The starting design was a 79-residue helical minibinder directed at an OmpR family DNA-binding response regulator from Massilia aurea.

Target sequence: MENSAGQHRILVVDDNQDAAELLQMILEIEGYRVRVAFDGASGLRQAADFRPHVTCSDLNMPGLSGFELALAIRKSDHSSGTHLIAMTGLDTQENFSMMMASGFDVHFCKPFSLDEFTNHLRSFFTTIDTR

Starting binder sequence: SPFDLIEAFKLALRQDKVDQFLKFFIRQVERGKISSLKELEEYEKRFMKFIDEVKDEKKKKEAKKLVEEAIKEMRKMLQ

Structure prediction before any mutation:
Amino acid sequence: MENSAGQHRILVVDDNQDAAELLQMILEIEGYRVRVAFDGASGLRQAADFRPHVTCSDLNMPGLSGFELALAIRKSDHSSGTHLIAMTGLDTQENFSMMMASGFDVHFCKPFSLDEFTNHLRSFFTTIDTR
Amino acid sequence: SPFDLIEAFKLALRQDKVDQFLKFFIRQVERGKISSLKELEEYEKRFMKFIDEVKDEKKKKEAKKLVEEAIKEMRKMLQ
């Protein structure tokens, strides 16, 4: 068994700093390299600089929203392929349609299970590592 | 928060990273997010309950020591 989680990069974008830092600590315990951004504009800059394999973004952020961030990432030359995870407080059909149109790959409706979230990440990285 | 601190502690315990969790937990006391001795004592009881379930005795002993030292420090901060 080889643990390559230290090579796997995750960006967390959430204007709730306590939530972002808690998720950062959780993901670092799981062995990932993690950066946090506390707004969409910073998130977009970090996507370019950090080139994360996975980007977890809140949808409702002042300024550049999670939807706008996702659109910008998908148009970028360097980060368009990041696995985009939406973290949402509201699970409506309208939000789901907007998430898909913005380029999100998956969403988790708050509050969501830590085990489900970490299992999703583990499965994703296992898949890309075996390619 | 999308997660609670007990779930994060259980993850840290499984991964043998209790020291990393406790650094984060102490910061919550420093920032006033945990502000009463009663609240701290309730967390301590729950942490110890999960530690007692650990089968590896070396791991259990180390985790217990780390939590006890951290709780002692946080009690002083809350005085």

All structures and effects on binding described here were computed, and none was measured in a laboratory.

The binder lay with its first two helices against a largely hydrophobic patch. Its Phe3, Ala8, Leu11, Phe21 and Phe24 covered a surface that included the target's Leu22, Leu23, Met25, Ile26, Ile29, Phe112 and Leu114. Around the rim, binder Arg14, Arg31 and Lys33 formed salt bridges with target Asp115, Glu21 and Asp18, respectively. Each variant was made from the baseline, the best design up to that point.

## Variant 1: Lys17Ile

Lys17Ile was predicted to bind far more weakly. Lys17, in the binder's second helix, had rested against target Ile29, and with isoleucine there the model found no reliable pose. A hydrophobic neighbor evidently did not guarantee that a hydrophobic replacement would fit.

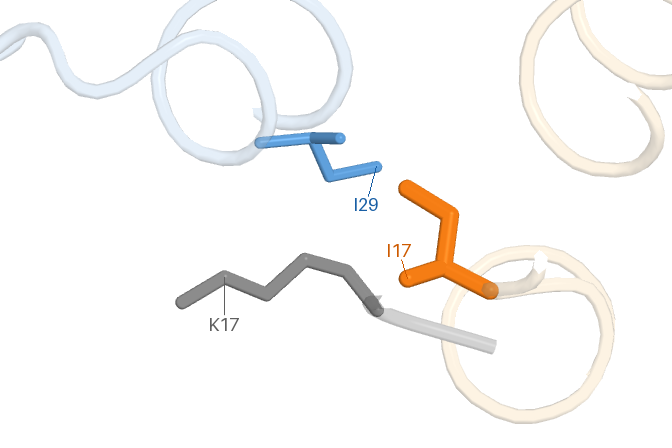
Lys17Ile beside target Ile29, with the old side chain gray, the new one orange and target residues blue. Each close-up shows one of several predicted models, with close polar atoms joined by dashes; only those that persist from model to model count as bonds in the text.

## Variant 2: Glu7Arg/Phe21Ser

Glu7Arg/Phe21Ser scored far below the baseline. Glu7, in the first helix, had touched target Leu114 and hydrogen-bonded to its backbone, while Phe21, in the second, had lain against Met25. Arginine could not accept such a bond and serine offered little nonpolar surface, so either might explain why the pose became uncertain.

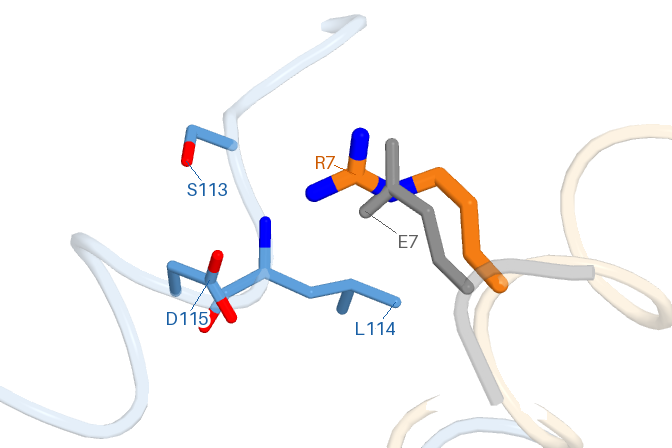
Glu7Arg near target Ser113, Leu114 and Asp115.

## Variant 3: Lys17Phe

Lys17Phe brought a large predicted loss. An aromatic ring in place of the lysine beside target Ile29 again left no dependable pose, suggesting that isoleucine's particular shape had not been the only problem.

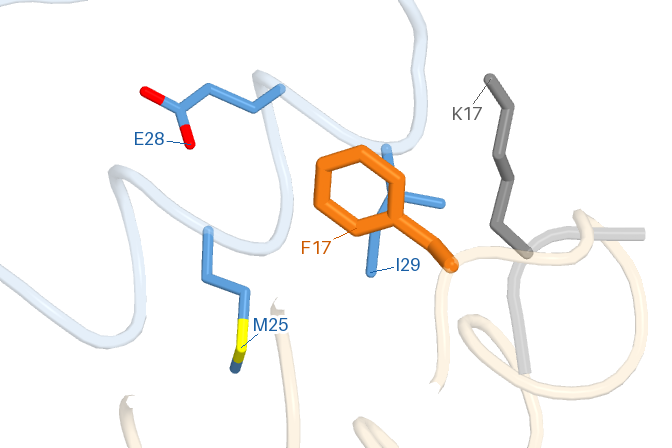
Lys17Phe near target Met25, Glu28 and Ile29.

## Variant 4: Lys17Leu

Lys17Leu was much less likely to bind, by the model, which could not place it with confidence. Leucine suits helices well, so the likelier cause was the missing charge or flexibility of lysine, which could touch target Ile29 while keeping its tip in water.

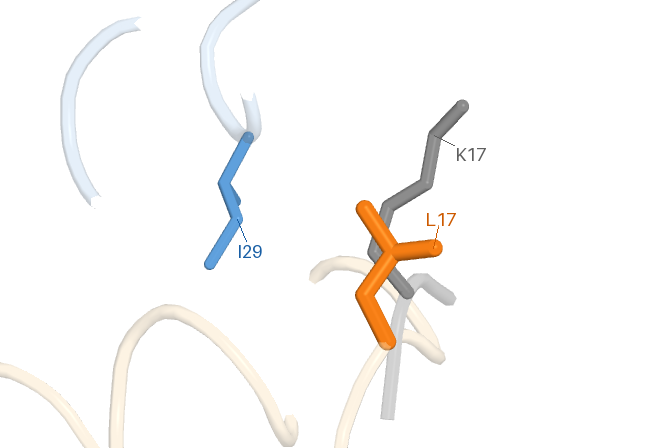
Lys17Leu beside target Ile29.

## Variant 5: Phe24Tyr

Phe24Tyr was predicted to bind more tightly and became the baseline. The ring, in the second helix, kept its contacts with target Glu21, Leu22 and Met25, and the added hydroxyl allowed a hydrogen bond to the backbone of Asp18. Elsewhere, binder Leu5 met Leu22 and binder Arg31 gained a salt bridge to Asp18. Tyrosine appeared to suit this boundary between nonpolar and polar surface.

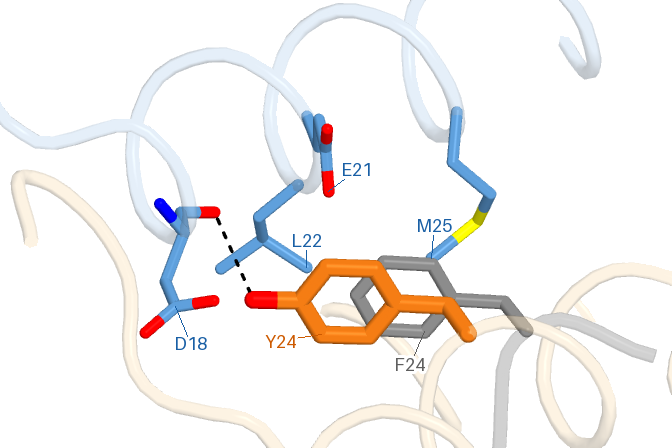
Phe24Tyr among target Asp18, Glu21, Leu22 and Met25.

## Variant 6: Arg14Asn/Arg31Leu

Arg14Asn/Arg31Leu produced a large predicted loss. Arg14, in the first helix, had paired with target Asp115, and Arg31, in the second, with Asp18 and Glu21. Neutral replacements could not form these salt bridges, and no convincing pose remained. Charge pairing probably mattered, though the share of each mutation was unknown.

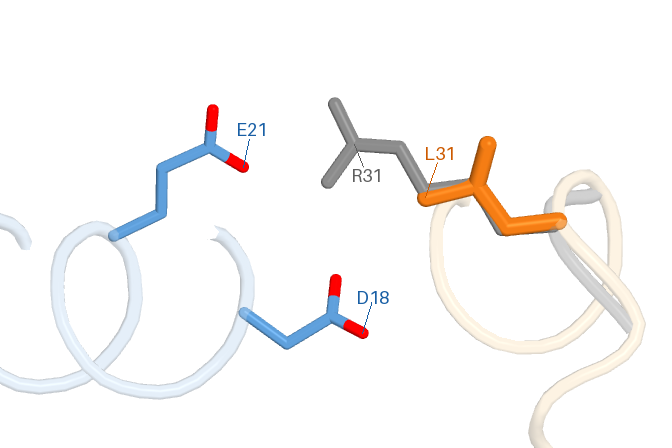
Arg31Leu near target Asp18 and Glu21, with the variant laid onto the earlier design's pose.

## Variant 7: Lys33Arg

Lys33Arg scored above the baseline and was carried forward. In the loop after the second helix, both lysine and arginine formed a salt bridge with target Asp18. The contacts did not explain the gain, although arginine's broad guanidinium group may have engaged the carboxylate better.

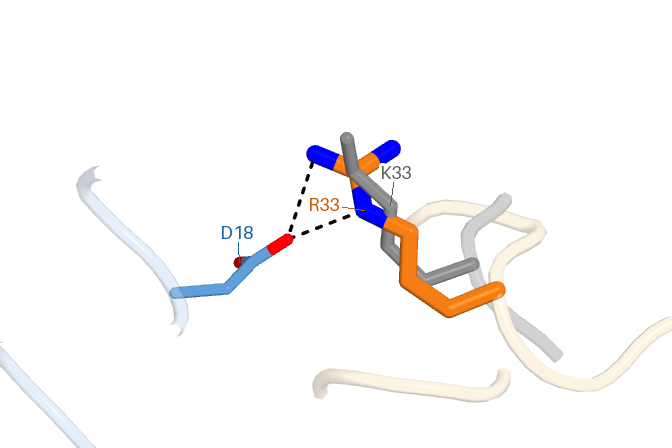
Lys33Arg beside target Asp18.

## Variant 8: Leu5Ala

Leu5Ala was predicted to bind much more weakly. Leucine had reached from the first helix to target Leu22, whereas alanine made no lasting contact with the target. Uncovering part of the hydrophobic patch was a plausible cause.

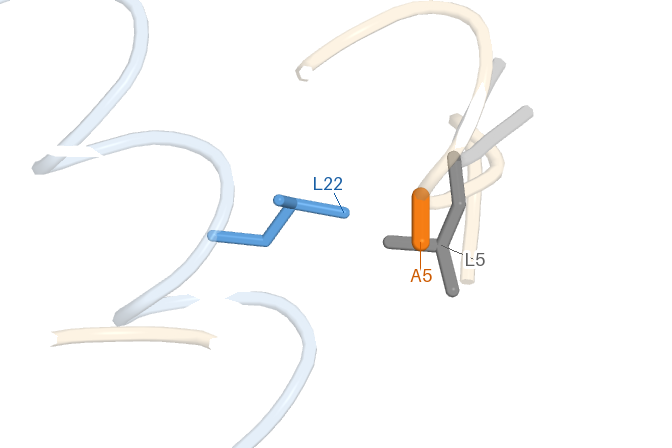
Leu5Ala near target Leu22.

## Variant 9: Pro2Tyr/Gln15Lys

Pro2Tyr/Gln15Lys gave a predicted gain and became the new baseline. Pro2, in the binder's N-terminal loop, had by then touched only target Ala19. Tyrosine lay against Ala19, Leu23, Met87, Lys110 and Phe112, hydrogen-bonded to Asp14, and made a backbone-to-backbone hydrogen bond with Phe112.

In the first helix, Lys15 kept the glutamine's contact with target Ile29 and turned its hydrogen bond with Glu30 into a salt bridge. Both changes looked favorable, but neither was tested alone.

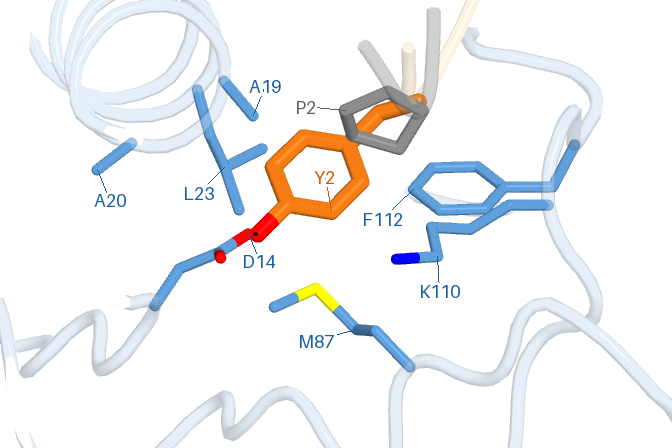
Pro2Tyr among target Asp14, Ala19, Leu23, Met87, Lys110 and Phe112.

## Variant 10: Lys45Glu

Lys45Glu left predicted binding about the same and was not kept. Neither residue at this position in the third helix made sustained contact with the target, which probably explained why reversing the charge mattered so little.

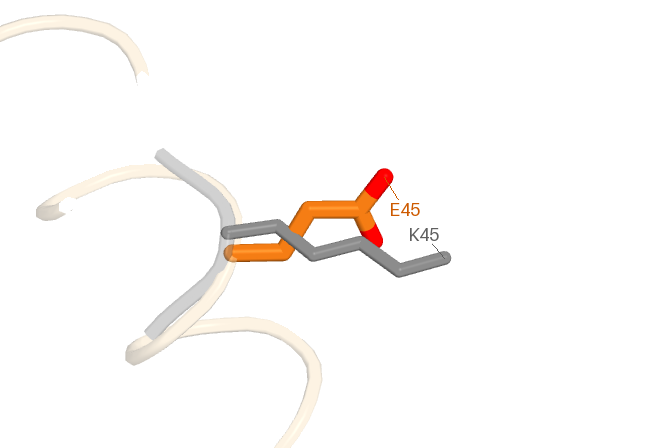
Lys45Glu, with no target residue close enough to be drawn.

## Variant 11: Leu11Tyr/Gln20Asp

Leu11Tyr/Gln20Asp scored level with the baseline, which stayed in place. In the first helix, Tyr11 retained leucine's contacts with target Ile26, Glu30 and Leu114, reached Thr118 and hydrogen-bonded to Glu30. However, binder Glu7 lost its hold on Leu114, including the backbone hydrogen bond, and binder Ala8 parted from Ile26. In the second helix, Asp20 touched Ile29 as glutamine had.

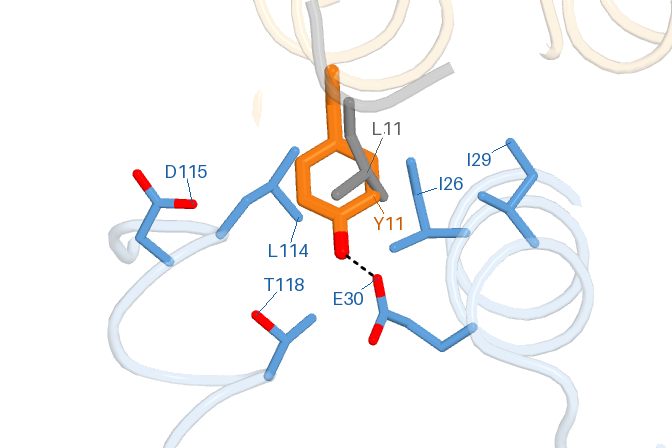
Leu11Tyr among target Ile26, Ile29, Glu30, Leu114 and Thr118.

## Variant 12: Leu11Tyr

Leu11Tyr alone also made no clear predicted difference and was set aside. The tyrosine made the same contacts, now also touching target Ile29, and those of binder Glu7 and Ala8 were again lost. The larger ring seemed to gain about as much as it cost its neighbors, and by comparison Gln20Asp appeared nearly neutral.

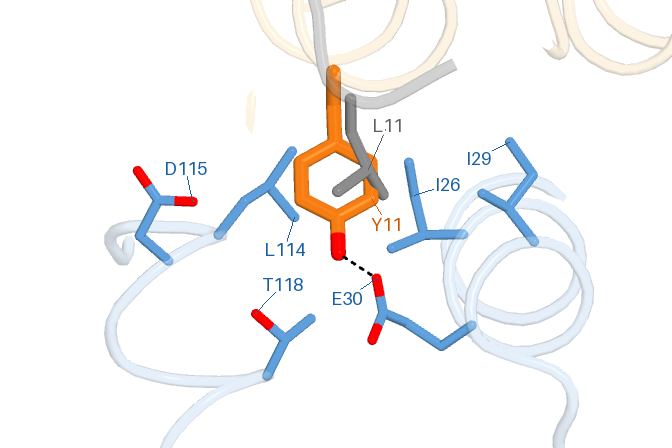
Leu11Tyr as a single mutation, near target Ile26, Ile29, Glu30, Leu114 and Thr118.

## Variant 13: Arg27Lys

Arg27Lys was about as likely to bind, by the model, and the baseline kept arginine. Arg27, in the second helix, had formed a salt bridge with target Glu21, which lysine only grazed. That bridge seemed dispensable, perhaps because binder Arg31 also paired with Glu21.

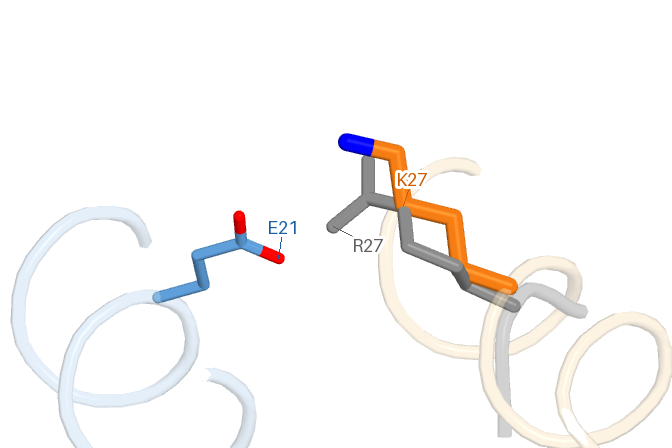
Arg27Lys near target Glu21.

## Variant 14: Phe3Met/Leu5Met

Phe3Met/Leu5Met scored well below the baseline, by a large margin. Phe3, in the N-terminal loop, had spanned target Leu22, Leu23, Ile26, Phe112 and Leu114, but methionine missed Leu22 and Leu23. Met5 did not maintain leucine's contact with Leu22, and binder Glu7 lost its hydrogen bond to Leu114. Flexible chains apparently filled this surface less well, though either mutation could have been responsible.

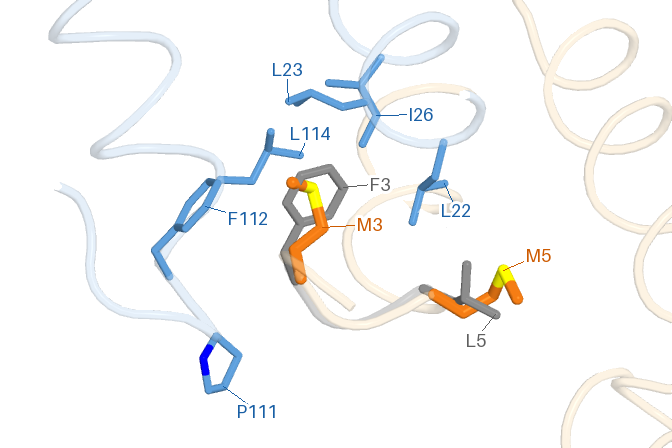
Phe3Met/Leu5Met against target Leu22, Leu23, Ile26, Phe112 and Leu114.

## Variant 15: Lys17Arg

Lys17Arg caused no appreciable change in predicted binding and was not adopted. Arginine leaned on target Ile29 as lysine had. Set against the isoleucine, phenylalanine and leucine variants, this suggested that the position needed a long, charged side chain, for reasons that the Ile29 contact alone did not reveal.

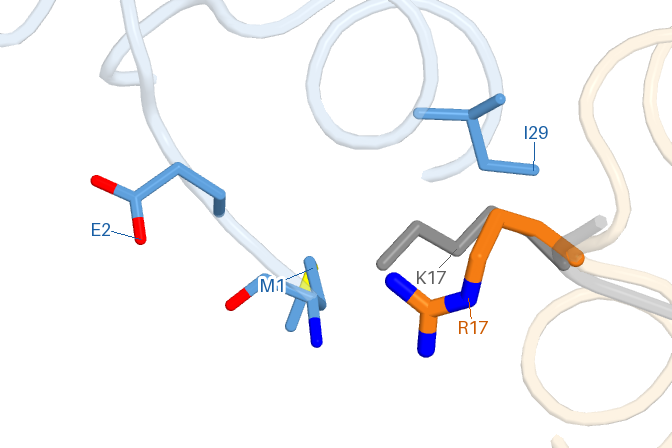
Lys17Arg beside target Ile29.

## Variant 16: Arg14His/Phe21Asp

Arg14His/Phe21Asp was predicted to bind far more weakly, and its pose could not be settled. Shorter, mostly neutral histidine was a poor substitute for arginine opposite target Asp115. Phe21 had by then only brushed Met25, but aspartate put a negative charge near hydrophobic surface on an acid-rich face. The two effects could not be separated.

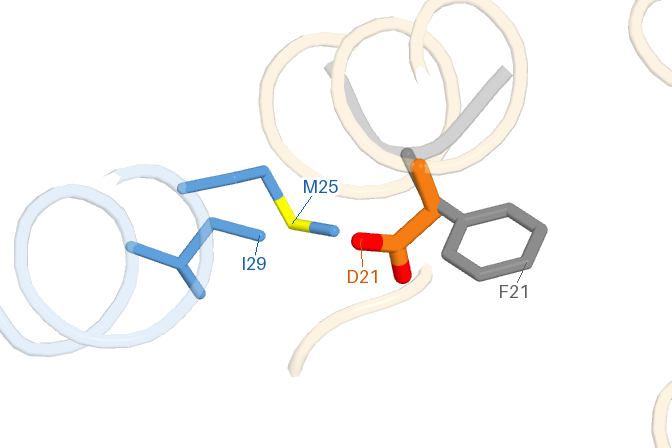
Phe21Asp near target Met25 and Ile29, with the variant laid onto the earlier design's pose.

## Variant 17: Tyr24Val

Tyr24Val led to a large predicted loss. Valine still touched target Leu22 and Met25 but gave up both the Glu21 contact and the hydrogen bond to the Asp18 backbone, while binder Tyr2 gained contact with Asp14. Together with the earlier phenylalanine, this implied that position 24 benefited from a ring's reach and further from a hydroxyl.

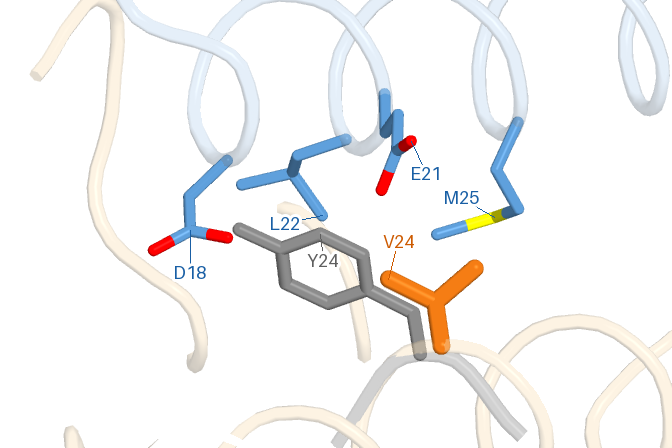
Tyr24Val among target Asp18, Glu21, Leu22 and Met25.

## The final design

The best design came from variant 9 and carried Pro2Tyr/Gln15Lys/Phe24Tyr/Lys33Arg. It was predicted to bind far more tightly than the start, with a confidently modelled interface.

Final binder sequence: SYFDLIEAFKLALRKDKVDQFLKYFIRQVERGRISSLKELEEYEKRFMKFIDEVKDEKKKKEAKKLVEEAIKEMRKMLQ

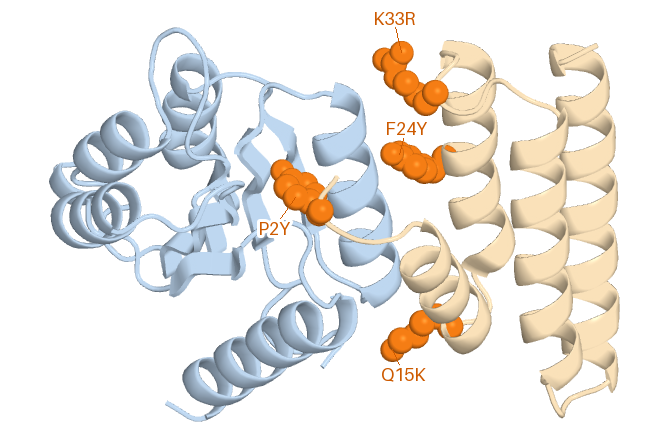
The final complex, with the target pale blue, the binder pale orange and side chains that differ from the start as orange spheres.

The predictions favored a binder that covered the target's hydrophobic patch with large nonpolar side chains: Phe3 across Leu23, Ile26 and Phe112, Leu5 on Leu22, and leucine or tyrosine at position 11 over Ile26 and Leu114. At the edges they favored tyrosines that both packed and hydrogen-bonded, with Tyr24 reaching the Asp18 backbone and Tyr2, introduced together with Lys15, reaching Asp14.

Around the acidic rim, the favored design placed positive charges: Arg14 at target Asp115, Lys15 at Glu30, Arg31 at Asp18 and Glu21, and Arg33 at Asp18. Binder position 17 accepted lysine or arginine, and positions 20, 27 and 45 tolerated the changes tried. The predictions argued against hydrophobic residues at 17 and small ones at 5 or 24. On the evidence of paired mutations only, they also cautioned against replacing Phe3, Glu7, Arg14, Phe21 or Arg31.